Designing a helical minibinder against an Rrf2 family transcriptional regulator

The chemical problem at this site was to cover a long, largely hydrophobic surface bordered by charged side chains. A binder had to match the shape of the aliphatic and aromatic groups, accommodate the polar rim and hold its own fold. The target was an Rrf2 family transcriptional regulator from an Actinomycetes bacterium, possibly a single domain of it, and the binder was a 69-residue design with two helices. Nothing was measured: the structures were computed, and every binding outcome was a prediction drawn from them.

Target sequence: MEIIRRRTDYGIRALMHMSLTKSETGIFGAREIAEARDVPEVYMQKVLHALAEEGLVQSHRGVFGGFSLLKKPEEITILQIMEVLQGPVAINKCVLKKDLCPRERECLIQEGWSKIQSSLLDFLGNVTLADLLADYAEQSVQIPASGSETQGQQLLGSSARSITLG

Starting binder: SPGYVFRFVLEFLKMLDDFFEDVQERVRRRAERDGSPDVKRYVDKMVKDFKKALKKAFKFLLRLTLEEA

Backbone model:
């Protein structure tokens, strides 16, 4: 079982690259992204076109064409990227078989798995590209040799959400 | 120093460990009571495979928050 599949991995890498890399036009070639992020170009082309089809990036035709971000990073969730590139996330379909709970009267396992899936989907639907970028920027300003208590307080400024299984 | 994504990952993994321990214990008791070792074996494998897959996905998300060498 893979929760984040290869297509989604490559798509998130591409979107991070386009967000982090300075560009005068904001337009990035598929080959440029593929080489920078160690992805086969043909596969990156497929990923970027899938993202464009669903309105996450804009495709630009021509000699100077390529791809640009169409939505703001805070408008792009990890769940949305997963659904575009790997399809609906249905973890309980992968782990539950019909013969595991033949009577359903005592299927606490199925109920518990449904709550786990809901909590995971809620997380993935509330983690944005902007959250990944903010955590990236936070790590870039920290010096690994000397942790600081002030740095920890800066990290608490993010939206906090707790996971509930009940 | 942990950010939002990192902190959530740690809390979610801890919650999952607690939940799976409870589920596996309930299944163990049911398997023993009913003489149904196949159900316990299936659930233990399912938990192991899911934990492995989830940790891999979270490692990927956290790695994205760090500059690649």
């Amino acid at each position: 079982m893979e929760i984040i599949r290869r297509r989604t991995d490559y798509g998130i890498r591409a979107l991070m690259h386009m967000s982090l890399t300075k560009s005068e036009t904001g337009i990035f070639g598929a080959r440029e992204i593929a080489e920078a992020r160690d992805v086969p170009e043909v596969y990156m082309q497929k990923v970027l076109h899938a993202l464009a089809e669903e309105g996450l990036v804009q495709s630009h035709r021509g000699v100077f064409g390529g791809f640009s971000l169409l939505k703001k990073p805070e408008e792009i969730t990890i769940l949305q990227i997963m659904e575009v590139l790997q399809g609906p996330v249905a973890i309980n379909k992968c782990v539950l078989k019909k013969d595991l709970c033949p009577r359903e009267r005592e299927c606490l396992i199925q109920e518990g798995w449904s709550k786990i899936q809901s909590s995971l989907l809620d997380f993935l639907g509330n983690v944005t590209l902007a959250d990944l970028l903010a955590d990236y920027a936070e790590q870039s300003v920290q010096i690994p040799a000397s942790g600081s208590e002030t740095q920890g307080q800066q990290l608490l400024g993010s939206s906090a959400r707790s996971i509930t299984l009940g | 120093s942990p950010g939002y994504v990192f902190r959530f990952v740690l809390e979610f993994l801890k919650m999952l460990d607690d939940f799976f321990e409870d589920v596996q214990e309930r299944v163990r008791r049911r398997a023993e009571r009913d003489g149904s070792p196949d159900v316990k074996r299936y659930v233990d494998k399912m938990v192991k495979d899911f934990k492995k897959a989830l940790k891999k996905a979270f490692k990927f998300l956290l790695r994205l928050t760090l500059e690649e060498a």

The binder's first helix ran along the target's I109, I116, L120 and F123. Its second helix covered the target's V95, W113 and N-terminal I3 and I4, ending near L132 and D135. Each variant was made from the running best and compared with it.

The first variant combined F12L and K55R, and predicted affinity rose. In the first helix, F12 had lain against the target's S119 and L120, whereas leucine touched S119 and F123. The binder's V9 also reached F123, and its F8 gained the target's N126 and V127. R55, in the second helix, only grazed the target's L165. The smaller side chain at 12 may have let the helix settle around F123, though neither mutation was tested alone. Both entered the running best.

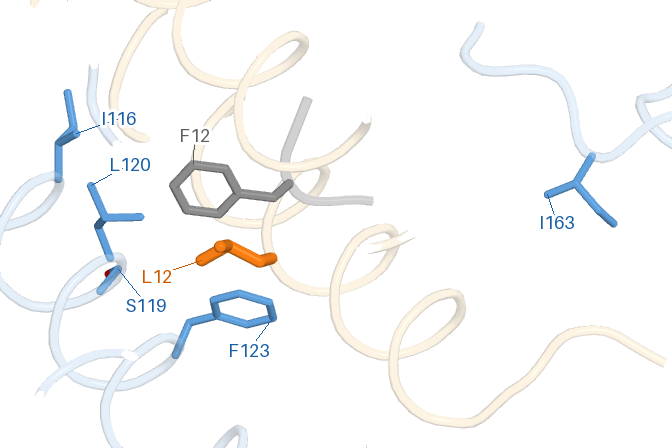
F12L near the target's S119, L120 and F123, with the old side chain gray, the new one orange and target residues blue. In every panel, a dashed line is a polar contact in that particular model; the discussion ignores those that don't recur across predictions.

Y42W, R55W and T65K together had a strongly negative predicted effect, and the complex could not be modelled with confidence. Y42 had touched the target's L100, and T65 its L132 and D135. A bulkier ring or a long charged chain could have disturbed either end of the second helix, but the cause could not be assigned.

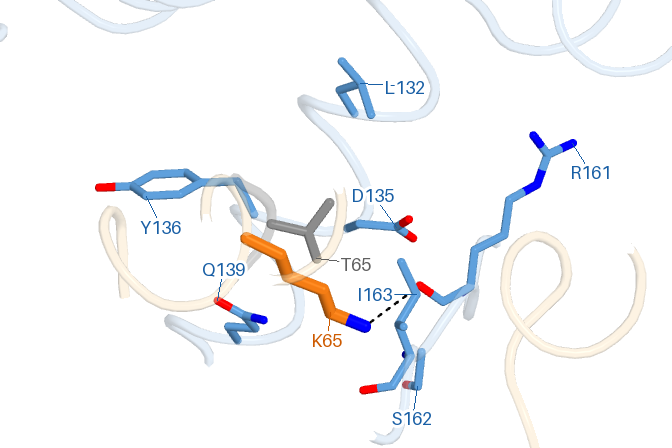
T65K with the target's L132, D135, Y136 and Q139.

K59R left predicted affinity essentially unchanged. Neither lysine nor arginine at this second-helix position made lasting contact with the target, and the charge was conserved. A backbone hydrogen bond between the binder's E68 and the target's Y136 disappeared at no evident cost. The mutation was not kept.

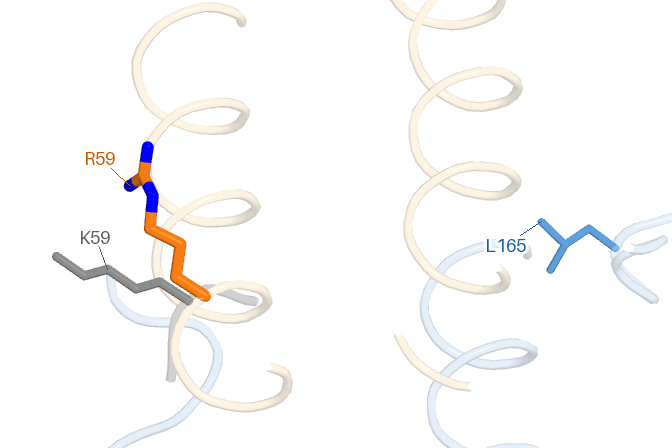
K59R with the target's L165.

With V5L, F20Y and E68I, the binder was predicted to bind much more weakly. V5 had touched the target's D131, L132 and D135, with a backbone hydrogen bond to D135. In a shifted pose, leucine kept only L132 and gained F123. F20 had lain against the target's W113 and I116, but tyrosine made no stable contact, perhaps because its hydroxyl suited that nonpolar patch poorly. I68 lost the bond to the target's Y136. These simultaneous losses could not be weighed separately, and the set was dropped.

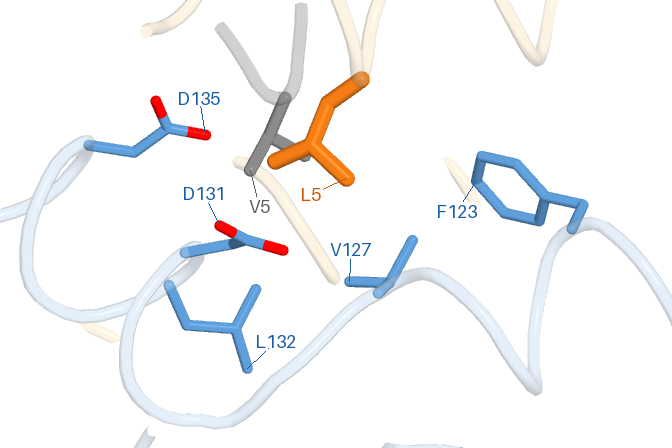
V5L among the target's F123, V127, D131, L132 and D135.

K59A performed about as well as the running best in silico. Alanine also stayed clear of the target, and the binder's E68 again lost its hydrogen bond. Together with K59R, this suggested that neither length nor charge mattered much at 59. Lysine stayed.

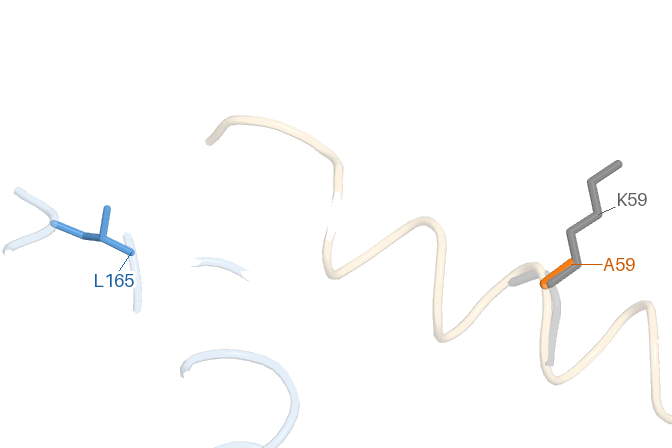
K59A with the target's L165.

L54V was next, and predicted affinity fell sharply. From the second helix, leucine had spanned the target's I3 and L120, while valine reached only I3. The binder's L12 also lost the target's S119, and its R26 lost a salt bridge to the target's E111. Valine is shorter, branches close to the backbone and favors helices less, so it may have unsettled the packing well beyond one contact. Leucine was retained.

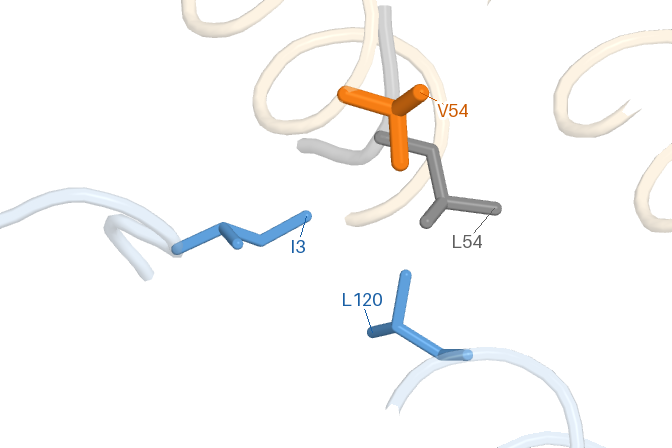
L54V with the target's I3 and L120.

The single mutation F60L outperformed the running best in silico. Phenylalanine, late in the second helix, had touched the target's I4, D9 and I12, and leucine kept just I4 and D9. The contacts alone did not explain the gain, although a compact, helix-friendly side chain may have fitted this partly polar spot better than a rigid ring. F60L was carried forward.

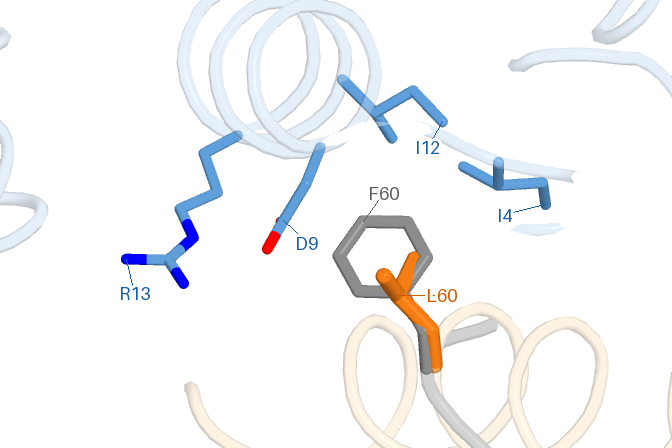
F60L beside the target's I4, D9, I12 and R13.

For R26M, Y42K and A69H, the predicted effect was strongly negative, with no reliable binding arrangement. R26 had formed a salt bridge with the target's E111, which methionine could not replace. Y42 had touched the target's K97 and L100 and hydrogen bonded to the backbone of V95, so lysine there would have brought like charges together. A69 had made a backbone hydrogen bond to the target's Y136. Any of the three could have contributed, and none was kept.

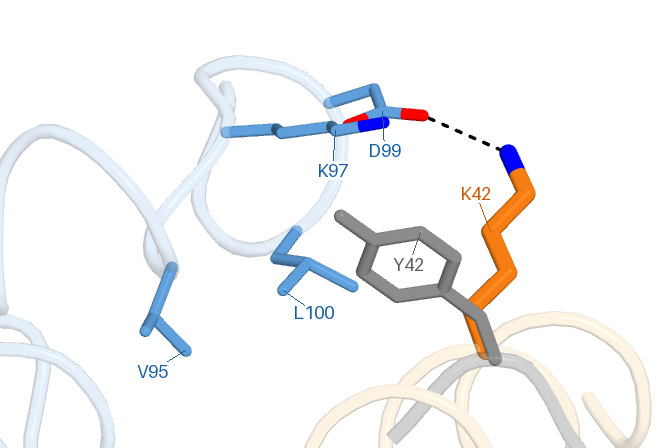
Y42K with the target's V95, K97, D99 and L100.

A53V was predicted to bind more weakly. Both side chains touched the target's I3, but the binder's F50, one turn back along the second helix, lost the target's I116. The added methyl groups may have propped the helix away from a surface that alanine fitted closely. Alanine remained.

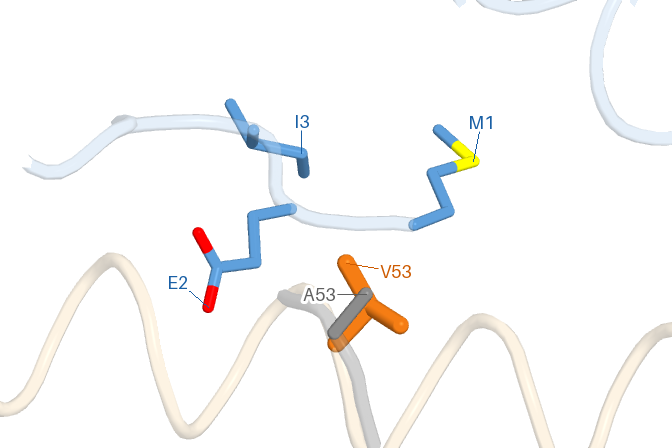
A53V beside the target's M1, E2 and I3.

F6V, F19P and R26Q together underperformed by a wide margin in silico. The pose moved, although position 6 still only brushed the target's D135. F19 had touched the target's K115 and I116, and proline kept only I116, while Q26 gave up the salt bridge to E111. Proline lacks the amide hydrogen needed in the middle of a helix, making it a plausible but unisolated cause. The running best stood.

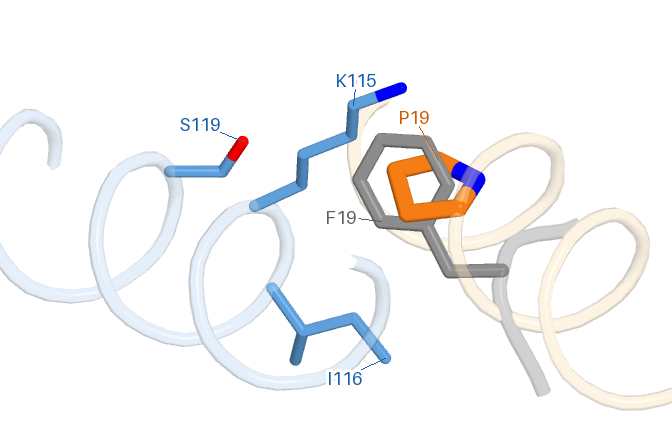
F19P with the target's K115, I116 and S119.

When L16E was paired with Y42L, predicted affinity fell steeply and no dependable pose emerged. L16 had rested against the target's I116, where burying a carboxylate would probably be costly. Leucine at 42 could not supply the tyrosine's hydrogen bond to the target's V95. Y42 had now been replaced in three poorly performing variants, but never alone, so its importance remained an inference. Neither mutation was adopted.

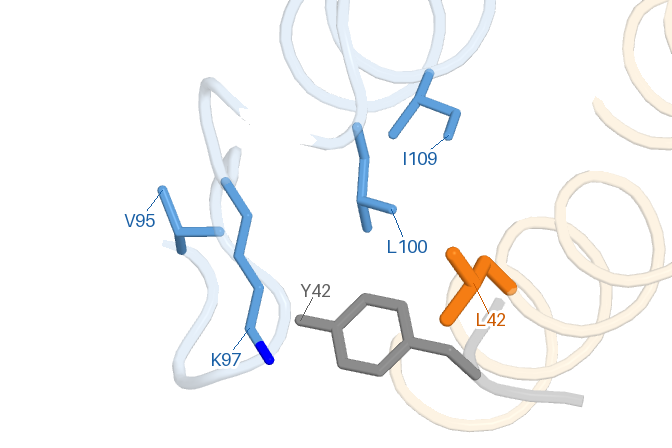
Y42L with the target's V95, K97, L100 and I109.

L60P had a large negative predicted effect, leaving the binder's placement uncertain. Leucine had touched the target's I4 and D9 from within the second helix. Since both phenylalanine and leucine had supported a modelled complex, proline probably disrupted the helix itself. L60 was kept.

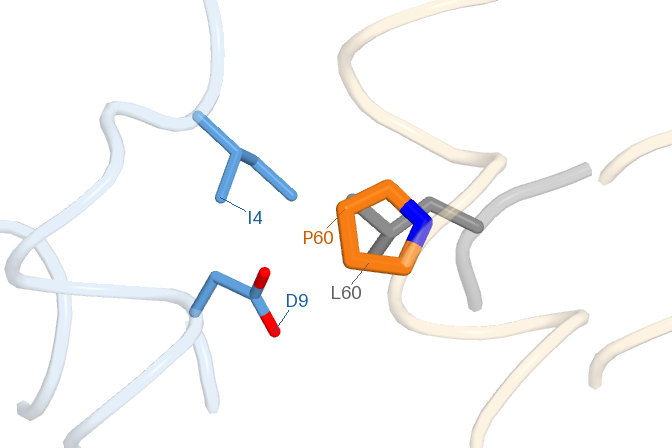
L60P with the target's I4 and D9.

With V23L, predicted affinity rose. Valine, in the first helix, had touched only the target's G112, whereas leucine reached I109 and W113. The pose adjusted, and the binder's R30 gained a salt bridge to the target's E104. Glycine offers no side chain to pack against, so the longer leucine probably helped by reaching the larger hydrophobic groups nearby. This became the running best.

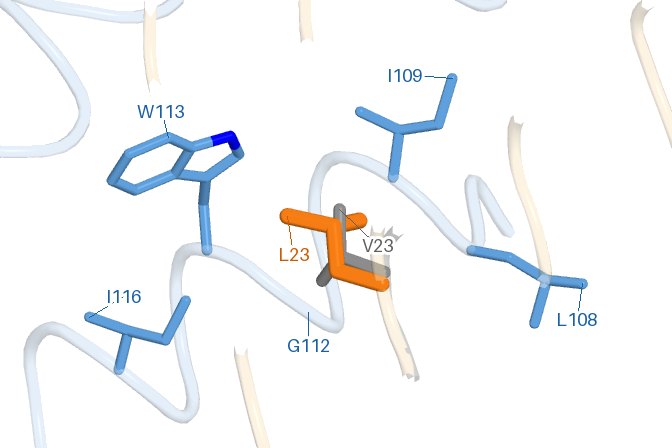
V23L among the target's L108, I109, G112, W113 and I116.

L13V was predicted to bind about as tightly as the running best. Leucine at this first-helix position had no consistent partner, while valine touched the target's L165. The binder's F6 and D17 also picked up contacts with the target's C-terminal tail, but its F58 lost the target's F123. The gains and loss may have offset each other, or the probably mobile tail may have offered little. L13 stayed.

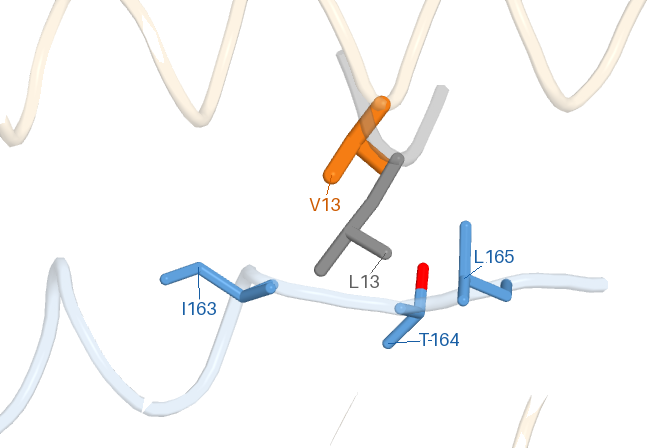
L13V near the target's I163, T164 and L165.

The predicted effect of F19I was neutral. Isoleucine kept the contacts with the target's K115 and I116, suggesting that a ring was unnecessary there. As the pose shifted, the binder's R30 gained the target's L108 and its V47 gained W113, while Y42 lost its hydrogen bond to V95 and L54 lost L120. Neither of those lost contacts therefore seemed indispensable alone. F19I was not carried forward.

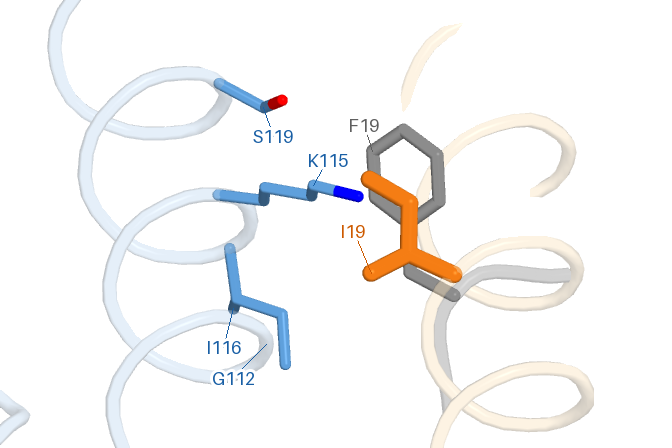
F19I with the target's G112, K115, I116 and S119.

R26Q with L61E was predicted to bind far more weakly, and no credible complex formed in the model. By then R26 only skimmed the target's L108 and E111, while L61, in the second helix, lay against the target's I4. A charge in that nonpolar contact was the likelier cause, although the two mutations were not separated. Both were discarded.

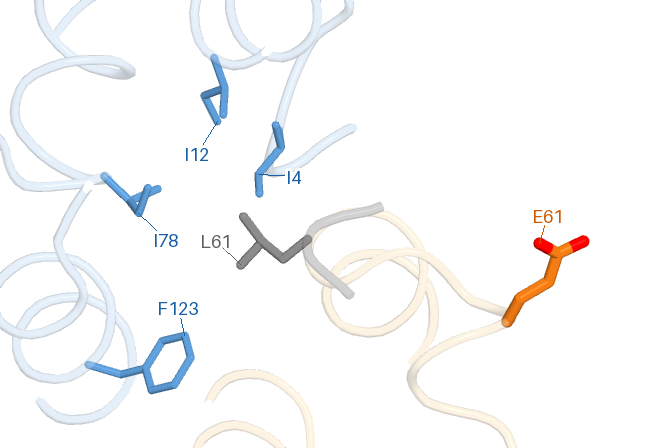
L61E, with the variant laid onto the earlier design's pose, near the target's I4, I12, I78 and F123.

S1G, F8P and F19Q were made together, and predicted affinity rose. Position 1 stayed away from the target. P8 kept the target's F123 but gave up N126 and V127, and proline was probably tolerated because it sat near the start of the helix. Q19 retained the target's K115 and I116 and added a hydrogen bond to S119, suggesting that an amide suited this polar edge. The binder's Y4 gained the target's A134 and its A69 a backbone hydrogen bond to R37, while L54 and F58 lost L120. No single mutation could be credited, and all three were kept.

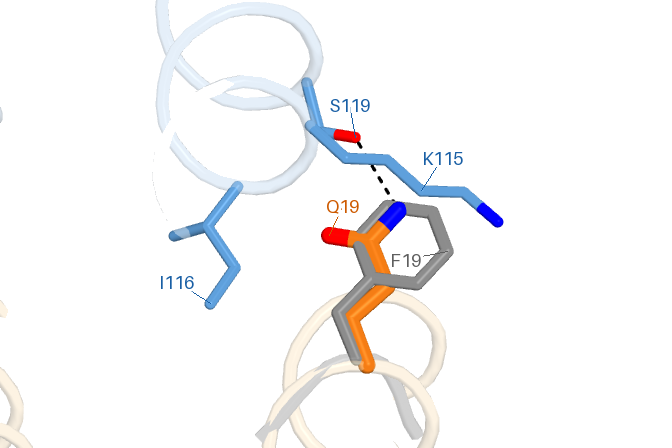
F19Q, with the old binder laid onto the new pose, beside the target's K115, I116 and S119.

That variant was the overall best, carrying S1G, F8P, F12L, F19Q, V23L, K55R and F60L. Its interface was modelled with confidence, and it was predicted to bind much more tightly than the starting design.

Final binder: GPGYVFRPVLELLKMLDDQFEDLQERVRRRAERDGSPDVKRYVDKMVKDFKKALRKAFKLLLRLTLEEA

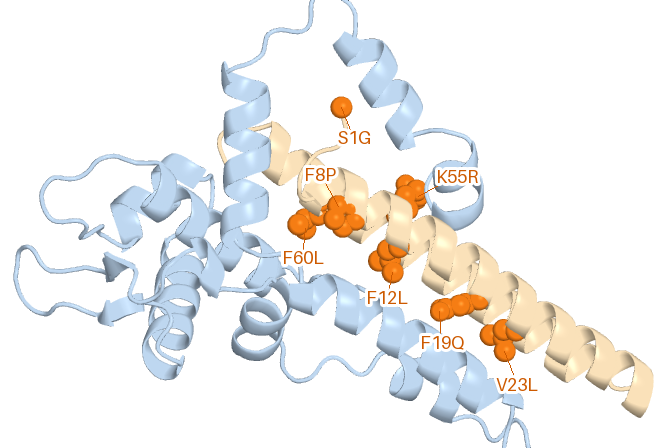
The whole final complex, with the target pale blue, the binder pale orange and side chains that differ from the start as orange spheres.

The predictions favored a continuous hydrophobic face with closely matched side chains. On the binder's first helix, L12, L16, F20 and L23 covered the target's stretch from I109 to F123. On the second, M46 and F50 met the target's W113, and A53, L54, A57, L60 and L61 lined its I3 and I4. Single mutations gave the firmest guidance, favoring leucine over valine at 23 and 54, leucine over phenylalanine at 60, and alanine over valine at 53. Position 59 was indifferent to the changes tried.

At the rim, the best model used backbone hydrogen bonds from the binder's Y4 and V5 to the target's D135, Q19 to reach the target's S119, Y42 against the target's V95 and L100, and R30 and R33 opposite the target's E104, though none was shown alone to improve predicted binding. The predictions argued against proline well inside either helix and, less certainly because the mutations came in groups, against acidic side chains at 16 and 61 or the replacement of Y42.